The target is a MazG-like family protein from Clostridium, or possibly one domain of it.

Target sequence: MDIKISLIENSINKIVSTALEQMEGTIKPTISKREGIVKLGTISEFILTLYEKAKENGINDNELEKIWDLKRKSDDNLQMLFEELYLD

Starting nanobody, numbered sequentially along the chain: QVQLVESGGGLVQAGGSLRLSCAASGYTFGIFFMGWYRQAPGKERELVAGIIPYNGRTYYADSVKGRFTISRDNAKNTVYLQMNSLKPEDTAVYYCAAFVISGNPEFYWGQGTQVTVSS

Modelled complex:
């Protein structure tokens, strides 16, 4: 469980870092932010599936909250990219 | 596939109010953003108001702040735009939009509802 959480968190951080780097030196920044949104959306769906499976298998509330915190992190970063691409 | 149906448009005198509704149906599970855009003849479609369902954060165009309020009913996947103190400049076709992040993220649009504000 902790290893999966750490790997998911690292993936989120790398996706965000890549999207921001494209803003500074890129020819096509909307494609990079678009790719970040796609990847973070996929991660968010995976985390939701993990949450539902963990709940179904009777995982305790503290562990469920850790999984849900990862979903919040993914969605917060998605919101940042979405705002920059579509609402700014 | 998400389908969006707007209602509540019409003709109103300046200073009046209208309430727009947008009901989402179909695959609504992945809706990340819902909002209202408007397009006047000869102009680009512009954001009026939006809401992020997962945390309730709202966004407004400067031209409508203090006059328009977006809200959402989670149980019905429905967003509302309360438009107060309407001006002739608010005359446009108003479109409901949803950004869905399931598989291939993209915007979905309603067919639009006409809002006309007479002086």
């Amino acid at each position: 469980m902790d290893i999966k959480i750490s790997l998911i968190e690292n993936s989120i951080n790398k996706i965000v870092s890549t999207a921001l780097e494209q803003m500074e030196g890129t020819i096509k920044p909307t494609i990079s932010k678009r790719e970040g949104i796609v990847k973070l959306g996929t991660i968010s769906e995976f985390i939701l599936t993990l949450y539902e499976k963990a709940k179904e298998n009777g995982i305790n509330d503290n562990e469920l909250e850790k999984i849900w915190d990862l979903k919040r992190k993914s969605d917060d970063n998605l919101q940042m990219l979405f705002e920059e691409l579509y609402l700014d | 596939q998400v389908q969006l149906v707007e209602s509540g448009g019409g003709l109103v005198q300046a200073g009046g109010s209208l309430r727009l509704s947008c009901a989402a149906s179909g695959y609504t599970f992945g809706i990340f953003f819902m909002g209202w855009y408007r397009q006047a003849p000869g102009k680009e479609r512009e954001l009026v108001a939006g809401i992020i369902p997962y945390n309730g954060r709202t966004y407004y165009a400067d031209s409508v702040k203090g006059r328009f309020t977006i809200s959402r009913d989670n149980a019905k996947n429905t967003v509302y735009l309360q438009m107060n103190s309407l001006k002739p400049e608010d005359t446009a076709v108003y479109y409901c939009a949803a950004f869905v992040i399931s598989g291939n993220p993209e915007f979905y649009w309603g067919q639009g509802t006409q809002v006309t504000v007479s002086s």

All structures and binding outcomes described here come from computation, and none is an experimental measurement.

## Step 1: positions 29 and 101

The binder substitutions F29->S in CDR1 and I101->L in CDR3 are together computed to be favorable, and the variant becomes the incumbent. Serine gives up the packing of F29 against target L48, while L101 rests on target L78 as isoleucine did. Nearby, binder Y27 replaces S102 as the hydrogen-bond partner of target E45. The L48 contact appears dispensable, but neither substitution can be credited alone.

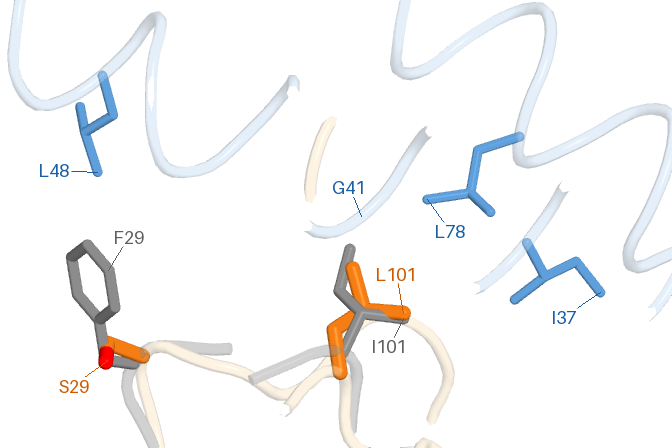
I101->L and F29->S near target I37, G41, L48 and L78, with old side chains in gray, new ones in orange and target residues in blue. In every panel, a dashed line is a polar contact in that particular model; the description keeps to bonds found in a majority of the models.

## Step 2: positions 99 and 103

With F99->Y and G103->I, both in CDR3, the design ranks lower and is set aside. Tyrosine keeps the contacts of F99 with target I37 and F82 but loses Y86, and isoleucine, like glycine, only grazes target V38. Binder N104 and P105 lose their hydrogen bonds to target R34, and P105 leaves I37. Either the added hydroxyl or the loss of a flexible glycine could be displacing the loop.

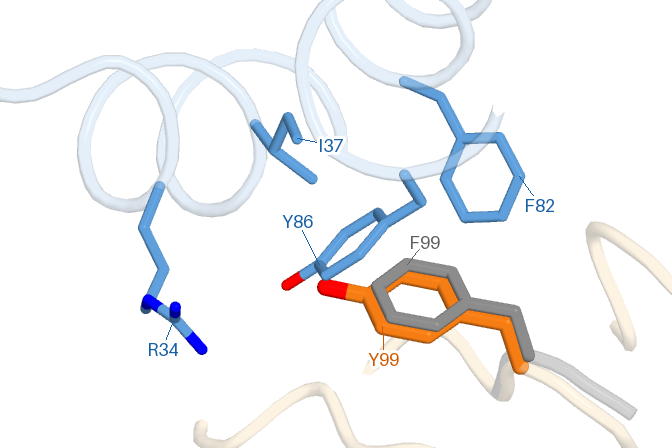
F99->Y beside target R34, I37, F82 and Y86.

## Step 3: positions 27 and 99

Y27->L in CDR1, combined with F99->W, is predicted to weaken binding, so the incumbent stays. Leucine cannot reproduce the tyrosine's hydrogen bond to target E45. Tryptophan still reaches target I37, F82 and Y86, but binder P105 slips off I37, perhaps because the larger ring crowds the site.

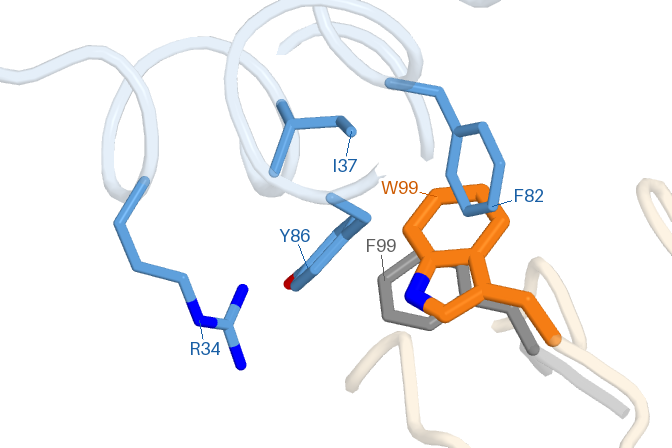
F99->W with target R34, I37, F82 and Y86.

## Step 4: positions 99 and 101

The CDR3 pair F99->L and L101->F makes the design far less likely to bind, by the model, and is rejected. No reliable pose emerges, so the new contacts are unknown. The pair removes a ring from the hydrophobic patch of target I37, F82 and Y86 and adds one where leucine met target L78. Moving aromatic bulk along the loop evidently does not preserve the fit.

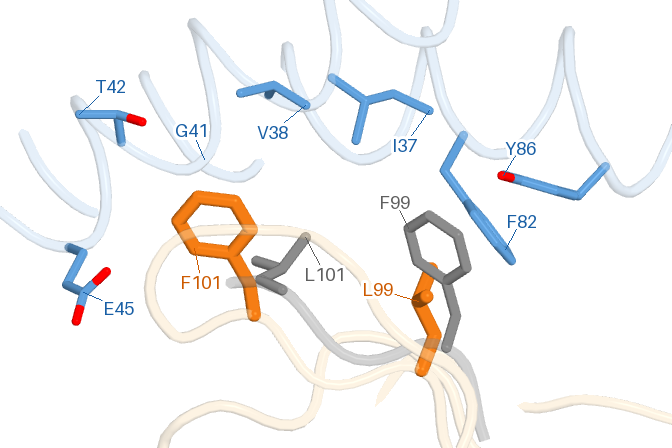
L101->F and F99->L among target I37, V38, G41, E45, F82 and Y86.

## Step 5: positions 52 and 105

A variant carrying I52->F in CDR2 and P105->A in CDR3 is superior by the score and takes over as the incumbent. Whereas I52 lay only against target Q79, phenylalanine extends across Q79, F82, E83 and L87. Alanine surrenders the proline's packing on target R34, I37 and V38 but retains the backbone hydrogen bond to R34.

Binder Y27, L47 and Y54 gain packing on target E45, L87 and Q79, respectively, while hydrogen bonds from binder Y59 to Q79 and from N104 to R34 disappear. Broader coverage of the target helix by F52 is a plausible source of the gain, although its effect is not separated from that of A105.

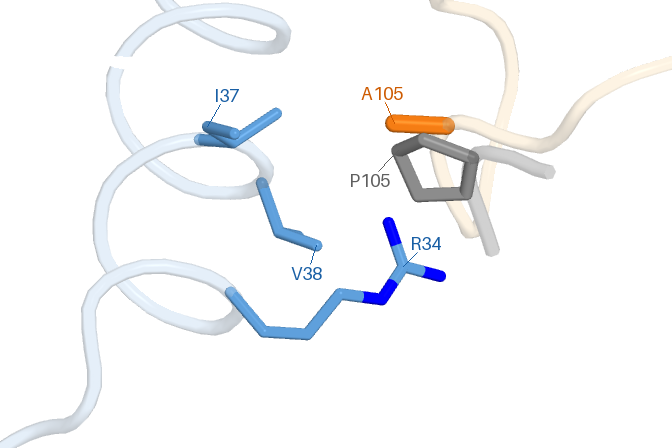
P105->A next to target R34, I37 and V38.

## Step 6: positions 54 and 105

Y54->N in CDR2 and A105->V rank far lower than the incumbent and are discarded. The tyrosine lay against target R72, D75 and Q79, with hydrogen bonds to D76, Q79 and the backbone of D75 and D76. The shorter asparagine merely brushes D75 and Q79, suggesting that polarity is insufficient without reach. Valine gains packing on target V38 but loses the backbone bond to R34, and binder Y27 stops packing on target E45.

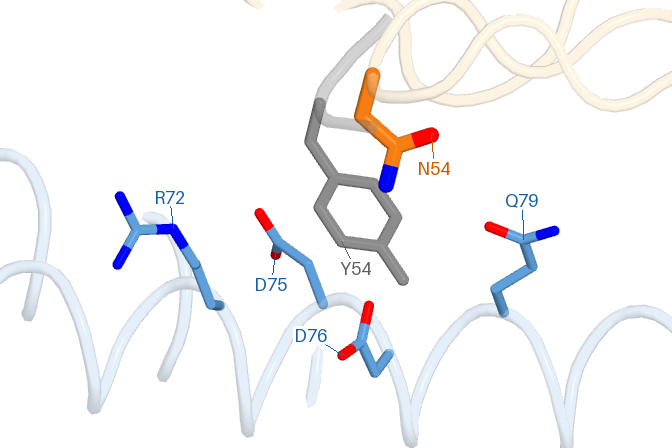
Y54->N facing target R72, D75, D76 and Q79.

## Step 7: positions 59 and 101

The combination of Y59->P in CDR2 and L101->M is computed to be unfavorable and is not kept. Proline scarcely reaches target L87, which the tyrosine covered. In the incumbent, L101 fits against target G41, E45 and L78, whereas methionine keeps L78 and shifts toward I37. Binder Y27 also loses its packing on E45, so the cost may arise in either region.

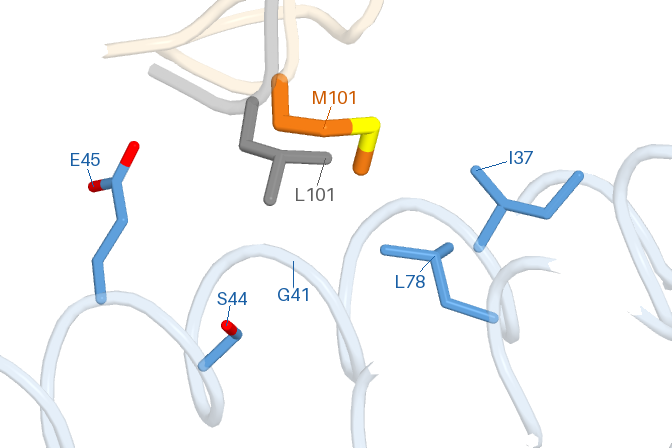
L101->M near target I37, G41, S44, E45 and L78.

## Step 8: positions 55 and 101

Introducing N55->L in CDR2 with L101->T gives a design that is inferior by the score, leaving the incumbent in place. Leucine trades the asparagine's hydrogen bond to target Q79 for packing on D75 and Q79, and threonine retains target G41 and L78 but not E45. Binder Y54 moves off target D75 toward L48 and K71, F52 loses target L87, and binder R57 forms a salt bridge with target D76. The new contacts apparently fail to repay the disturbance of CDR2.

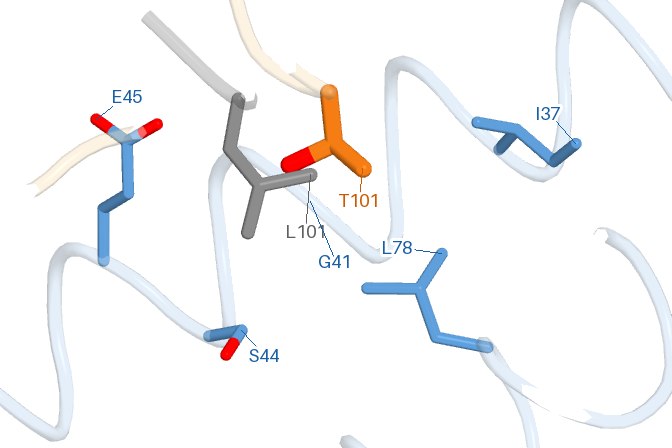
L101->T near target I37, G41, S44, E45 and L78.

## Step 9: positions 27 and 99

Y27->D together with F99->I is predicted to weaken binding greatly, and neither is adopted. The model cannot place this binder with confidence. Aspartate would bring a negative charge near target E45, formerly the tyrosine's partner, and isoleucine lacks the flat ring that met target F82 and Y86. Either could account for the result.

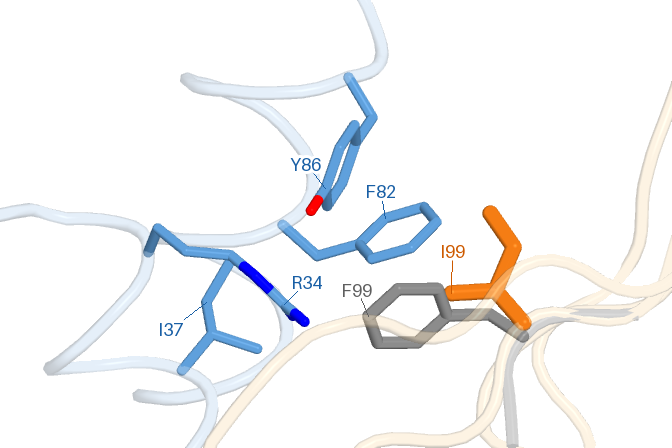
F99->I, laid onto the incumbent's pose, with target R34, I37, F82 and Y86.

## Step 10: positions 27 and 101

Y27->L and L101->V leave the ranking essentially unchanged, and the incumbent is retained. Leucine has no lasting target contact in place of the tyrosine's hold on E45, and valine keeps only target G41, losing E45 and L78. The contacts do not explain why this costs so little. Both positions seem tolerant, which points toward W99 as the liability in step 3, though that was a different background.

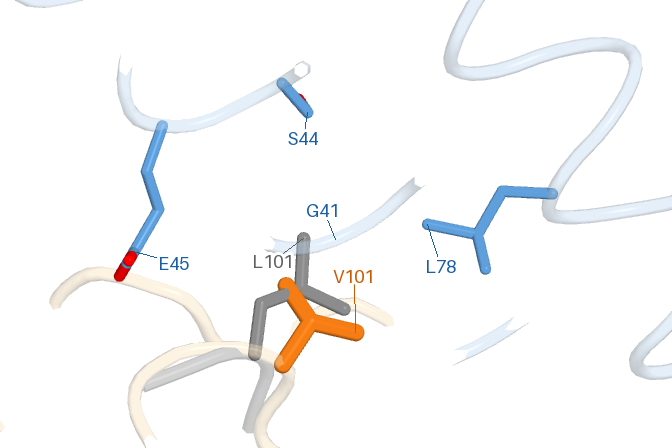
L101->V beside target G41, S44, E45 and L78.

## Step 11: positions 33 and 52

The model judges F33->W in CDR1 with F52->T less likely to bind, and the pair is dropped. Tryptophan covers target F82 and L87 just as F33 did. Threonine packs against target Q79 and hydrogen-bonds to it, but leaves F82, E83 and L87. Binder Y27 and L101 also lose packing on target E45, as does Y54 on Q79. The polar bond seems a poor exchange for the ring's coverage.

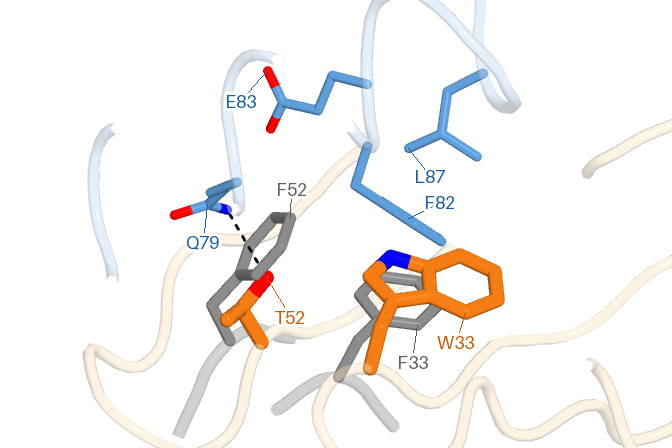
F52->T and F33->W against target Q79, F82, E83 and L87.

## Step 12: positions 29 and 99

S29->I in CDR1 and F99->L are computed to be strongly unfavorable and are not carried forward. The variant has no dependable binding geometry. Since S29 hardly meets target L48, and the starting design accommodated a large hydrophobic residue at 29, suspicion falls mainly on removing the F99 ring from target I37, F82 and Y86.

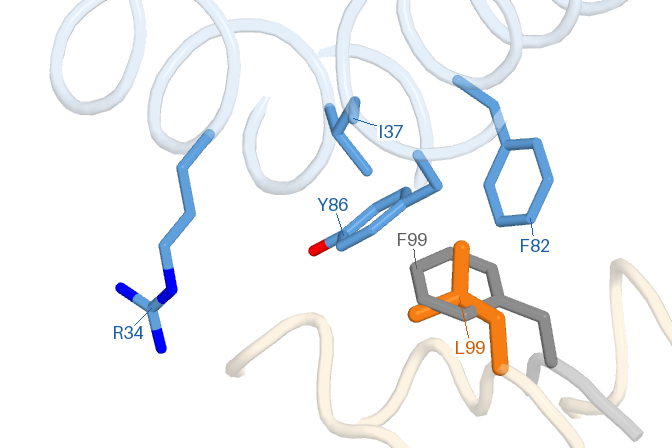
F99->L near target R34, I37, F82 and Y86.

## Step 13: positions 52 and 59

Two CDR2 substitutions, F52->N and Y59->A, prove far inferior by the score, so the incumbent stands. Asparagine offers only a hydrogen bond to target Q79, and alanine is almost out of reach of target L87. Binder R57 settles against Q79, but Y54 detaches from target D75 and Y27 loses packing on target E45. Removing both rings probably leaves the hydrophobic surface around L87 poorly covered.

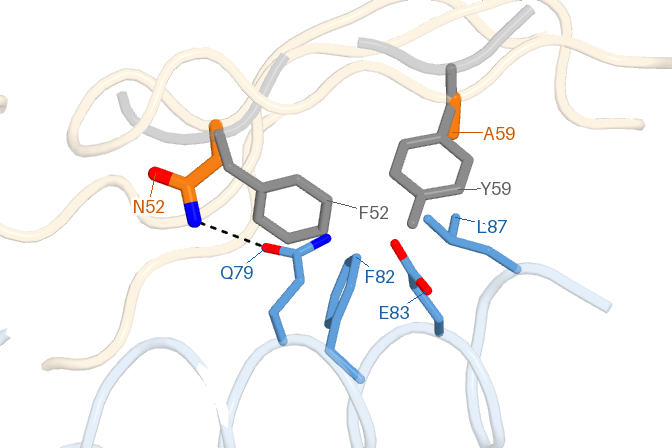
F52->N and Y59->A opposite target Q79, F82, E83 and L87.

## Step 14: positions 27 and 55

With Y27->E and N55->H, the design is much less likely to bind, by the model, and is rejected. No credible pose is available to inspect. Glutamate, like aspartate before it, could be repelled by target E45, while the bulkier histidine may not reproduce the hydrogen bond from N55 to target Q79.

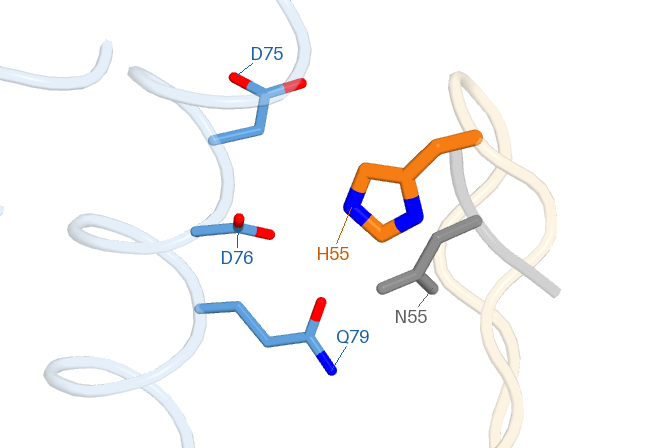
N55->H beside target D75, D76 and Q79.

## Step 15: positions 54 and 107

A large drop in rank follows Y54->K with F107->V in CDR3, and the incumbent is unchanged. The complex is too uncertain for contacts to be assigned. Lysine might seem suited to the acidic target residues D75 and D76, but it lacks the tyrosine's rigid ring and hydroxyl. Valine simultaneously removes a ring from target F82 and Y86, so the loss cannot be apportioned.

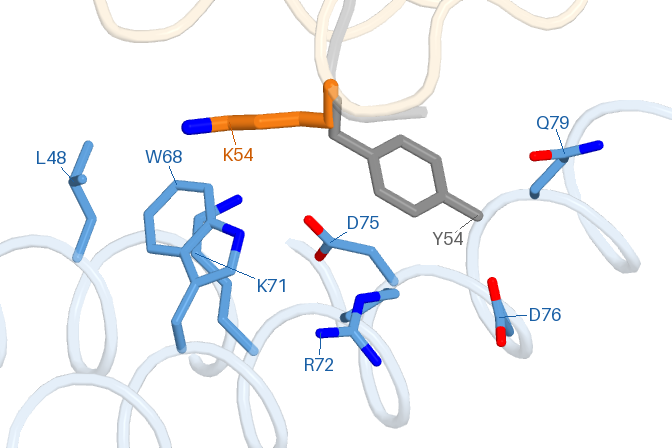
Y54->K, superimposed on the incumbent's pose, near target K71, R72, D75, D76 and Q79.

## Step 16: positions 52 and 99

Pairing F52->I with F99->L is predicted to weaken binding severely, and the variant is discarded. Its placement on the target is unresolved. Isoleucine at 52 supported a defined pose in earlier designs, whereas no variant with leucine at 99 has done so. L99 is therefore the likelier cause, perhaps compounded by withdrawing both rings from target F82.

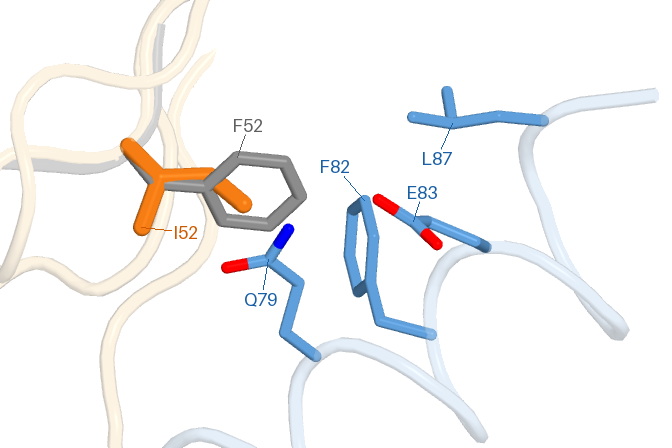
F52->I, overlaid on the incumbent's pose, with target Q79, F82, E83 and L87.

## Step 17: positions 52 and 105

F52->S and A105->P rank far below the incumbent and are not retained. Again the model finds no convincing pose. Proline is the starting residue at 105 and was compatible with the backbone bond to target R34. The more probable problem is serine, which is too small to span the target surface from Q79 to L87.

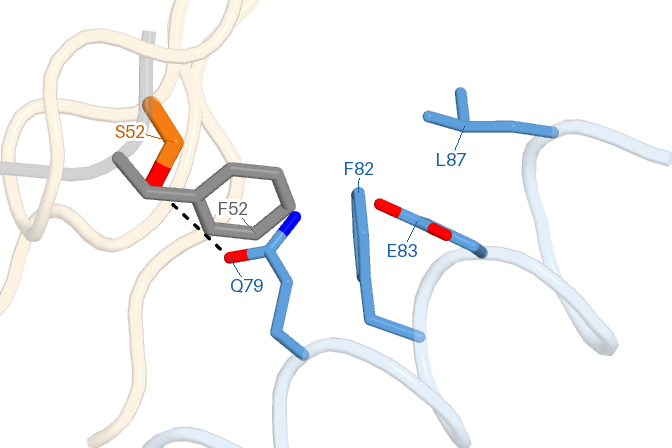
F52->S facing target Q79, F82, E83 and L87.

## Step 18: positions 32 and 33

In CDR1, F32->K and F33->V are computed to be highly unfavorable, and the incumbent remains. The variant lacks a well-defined pose. F32 lay on target D75, L78 and Q79, and F33 on target F82 and L87, so the pair strips adjacent rings from the middle of the interface. Any attraction between lysine and D75 appears insufficient to compensate.

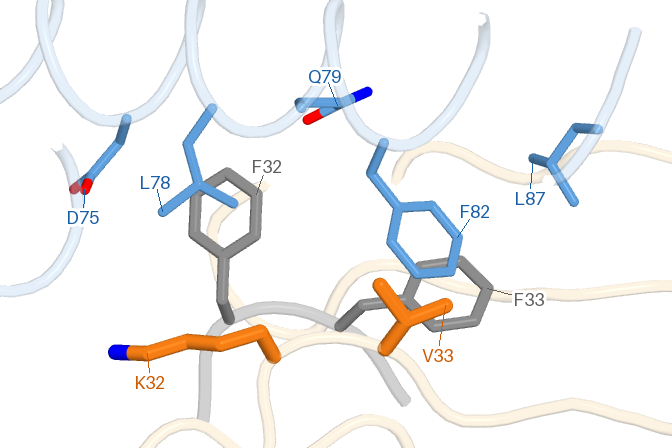
F32->K and F33->V against target D75, L78, Q79, F82 and L87.

## Step 19: positions 33 and 52

The design with F33->V and F52->Q is markedly inferior by the score and is set aside. Valine retains target F82 but loses L87. Glutamine packs on target Q79 and hydrogen-bonds to it, without reaching F82, E83 or L87. Binder R57 moves against Q79, while L47 leaves L87 and Y54 leaves target D75. As in step 13, uncovering L87 is a likely contributor.

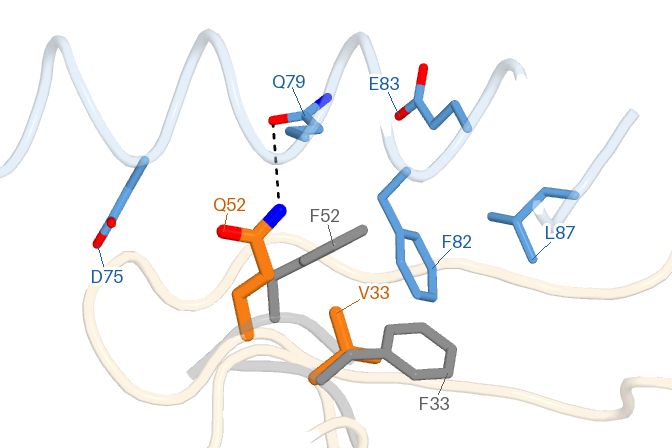
F52->Q and F33->V near target D75, Q79, F82, E83 and L87.

## The final design

The best design overall is that of step 5, which carries F29->S, I52->F, I101->L and P105->A. It ranks far higher than the starting nanobody, and its interface is predicted with moderate confidence.

Final sequence: QVQLVESGGGLVQAGGSLRLSCAASGYTSGIFFMGWYRQAPGKERELVAGIFPYNGRTYYADSVKGRFTISRDNAKNTVYLQMNSLKPEDTAVYYCAAFVLSGNAEFYWGQGTQVTVSS

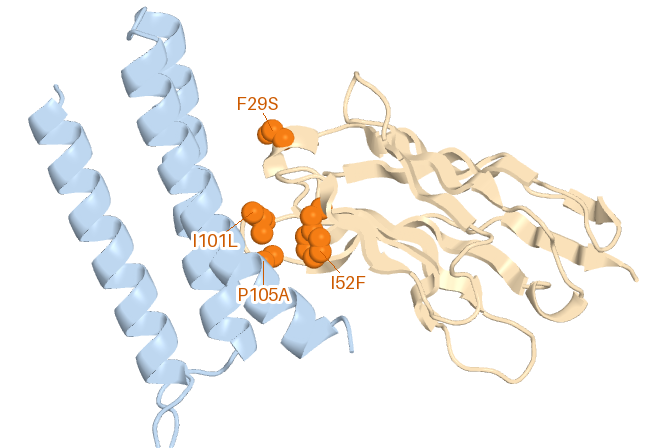
The whole final complex, with the target in pale blue, the binder in pale orange and side chains that differ from the start as orange spheres.

## What the predictions favor

The predictions favor aromatic coverage of the target surface from L78 to L87. Binder F32 covers L78, F33 and F52 cover F82 and L87, Y59 and framework L47 add to the packing on L87, and F99 and F107 meet F82 and Y86. Phenylalanine is preferred at 99, where larger rings accompany lower ranks and aliphatic residues accompany loss of the pose. It is also preferred at 52, where every polar replacement occurs in a poorer design.

The polar part of the site favors tyrosine at binder position 54, combining packing with hydrogen bonds around target D75, D76 and Q79. Binder N55 bonds to Q79, and R57 forms a salt bridge with target E83. Alanine or proline at binder position 105 preserves the backbone bond to target R34. Positions 27 and 101 appear more permissive, accepting leucine and valine together, and 29 needs no large side chain.

The changes to avoid are acidic residues at 27 near target E45, shrinking the central rings, and exchanging their broad packing for a hydrogen bond to Q79. Because all substitutions were tested in pairs, these preferences remain inferences from the computed results.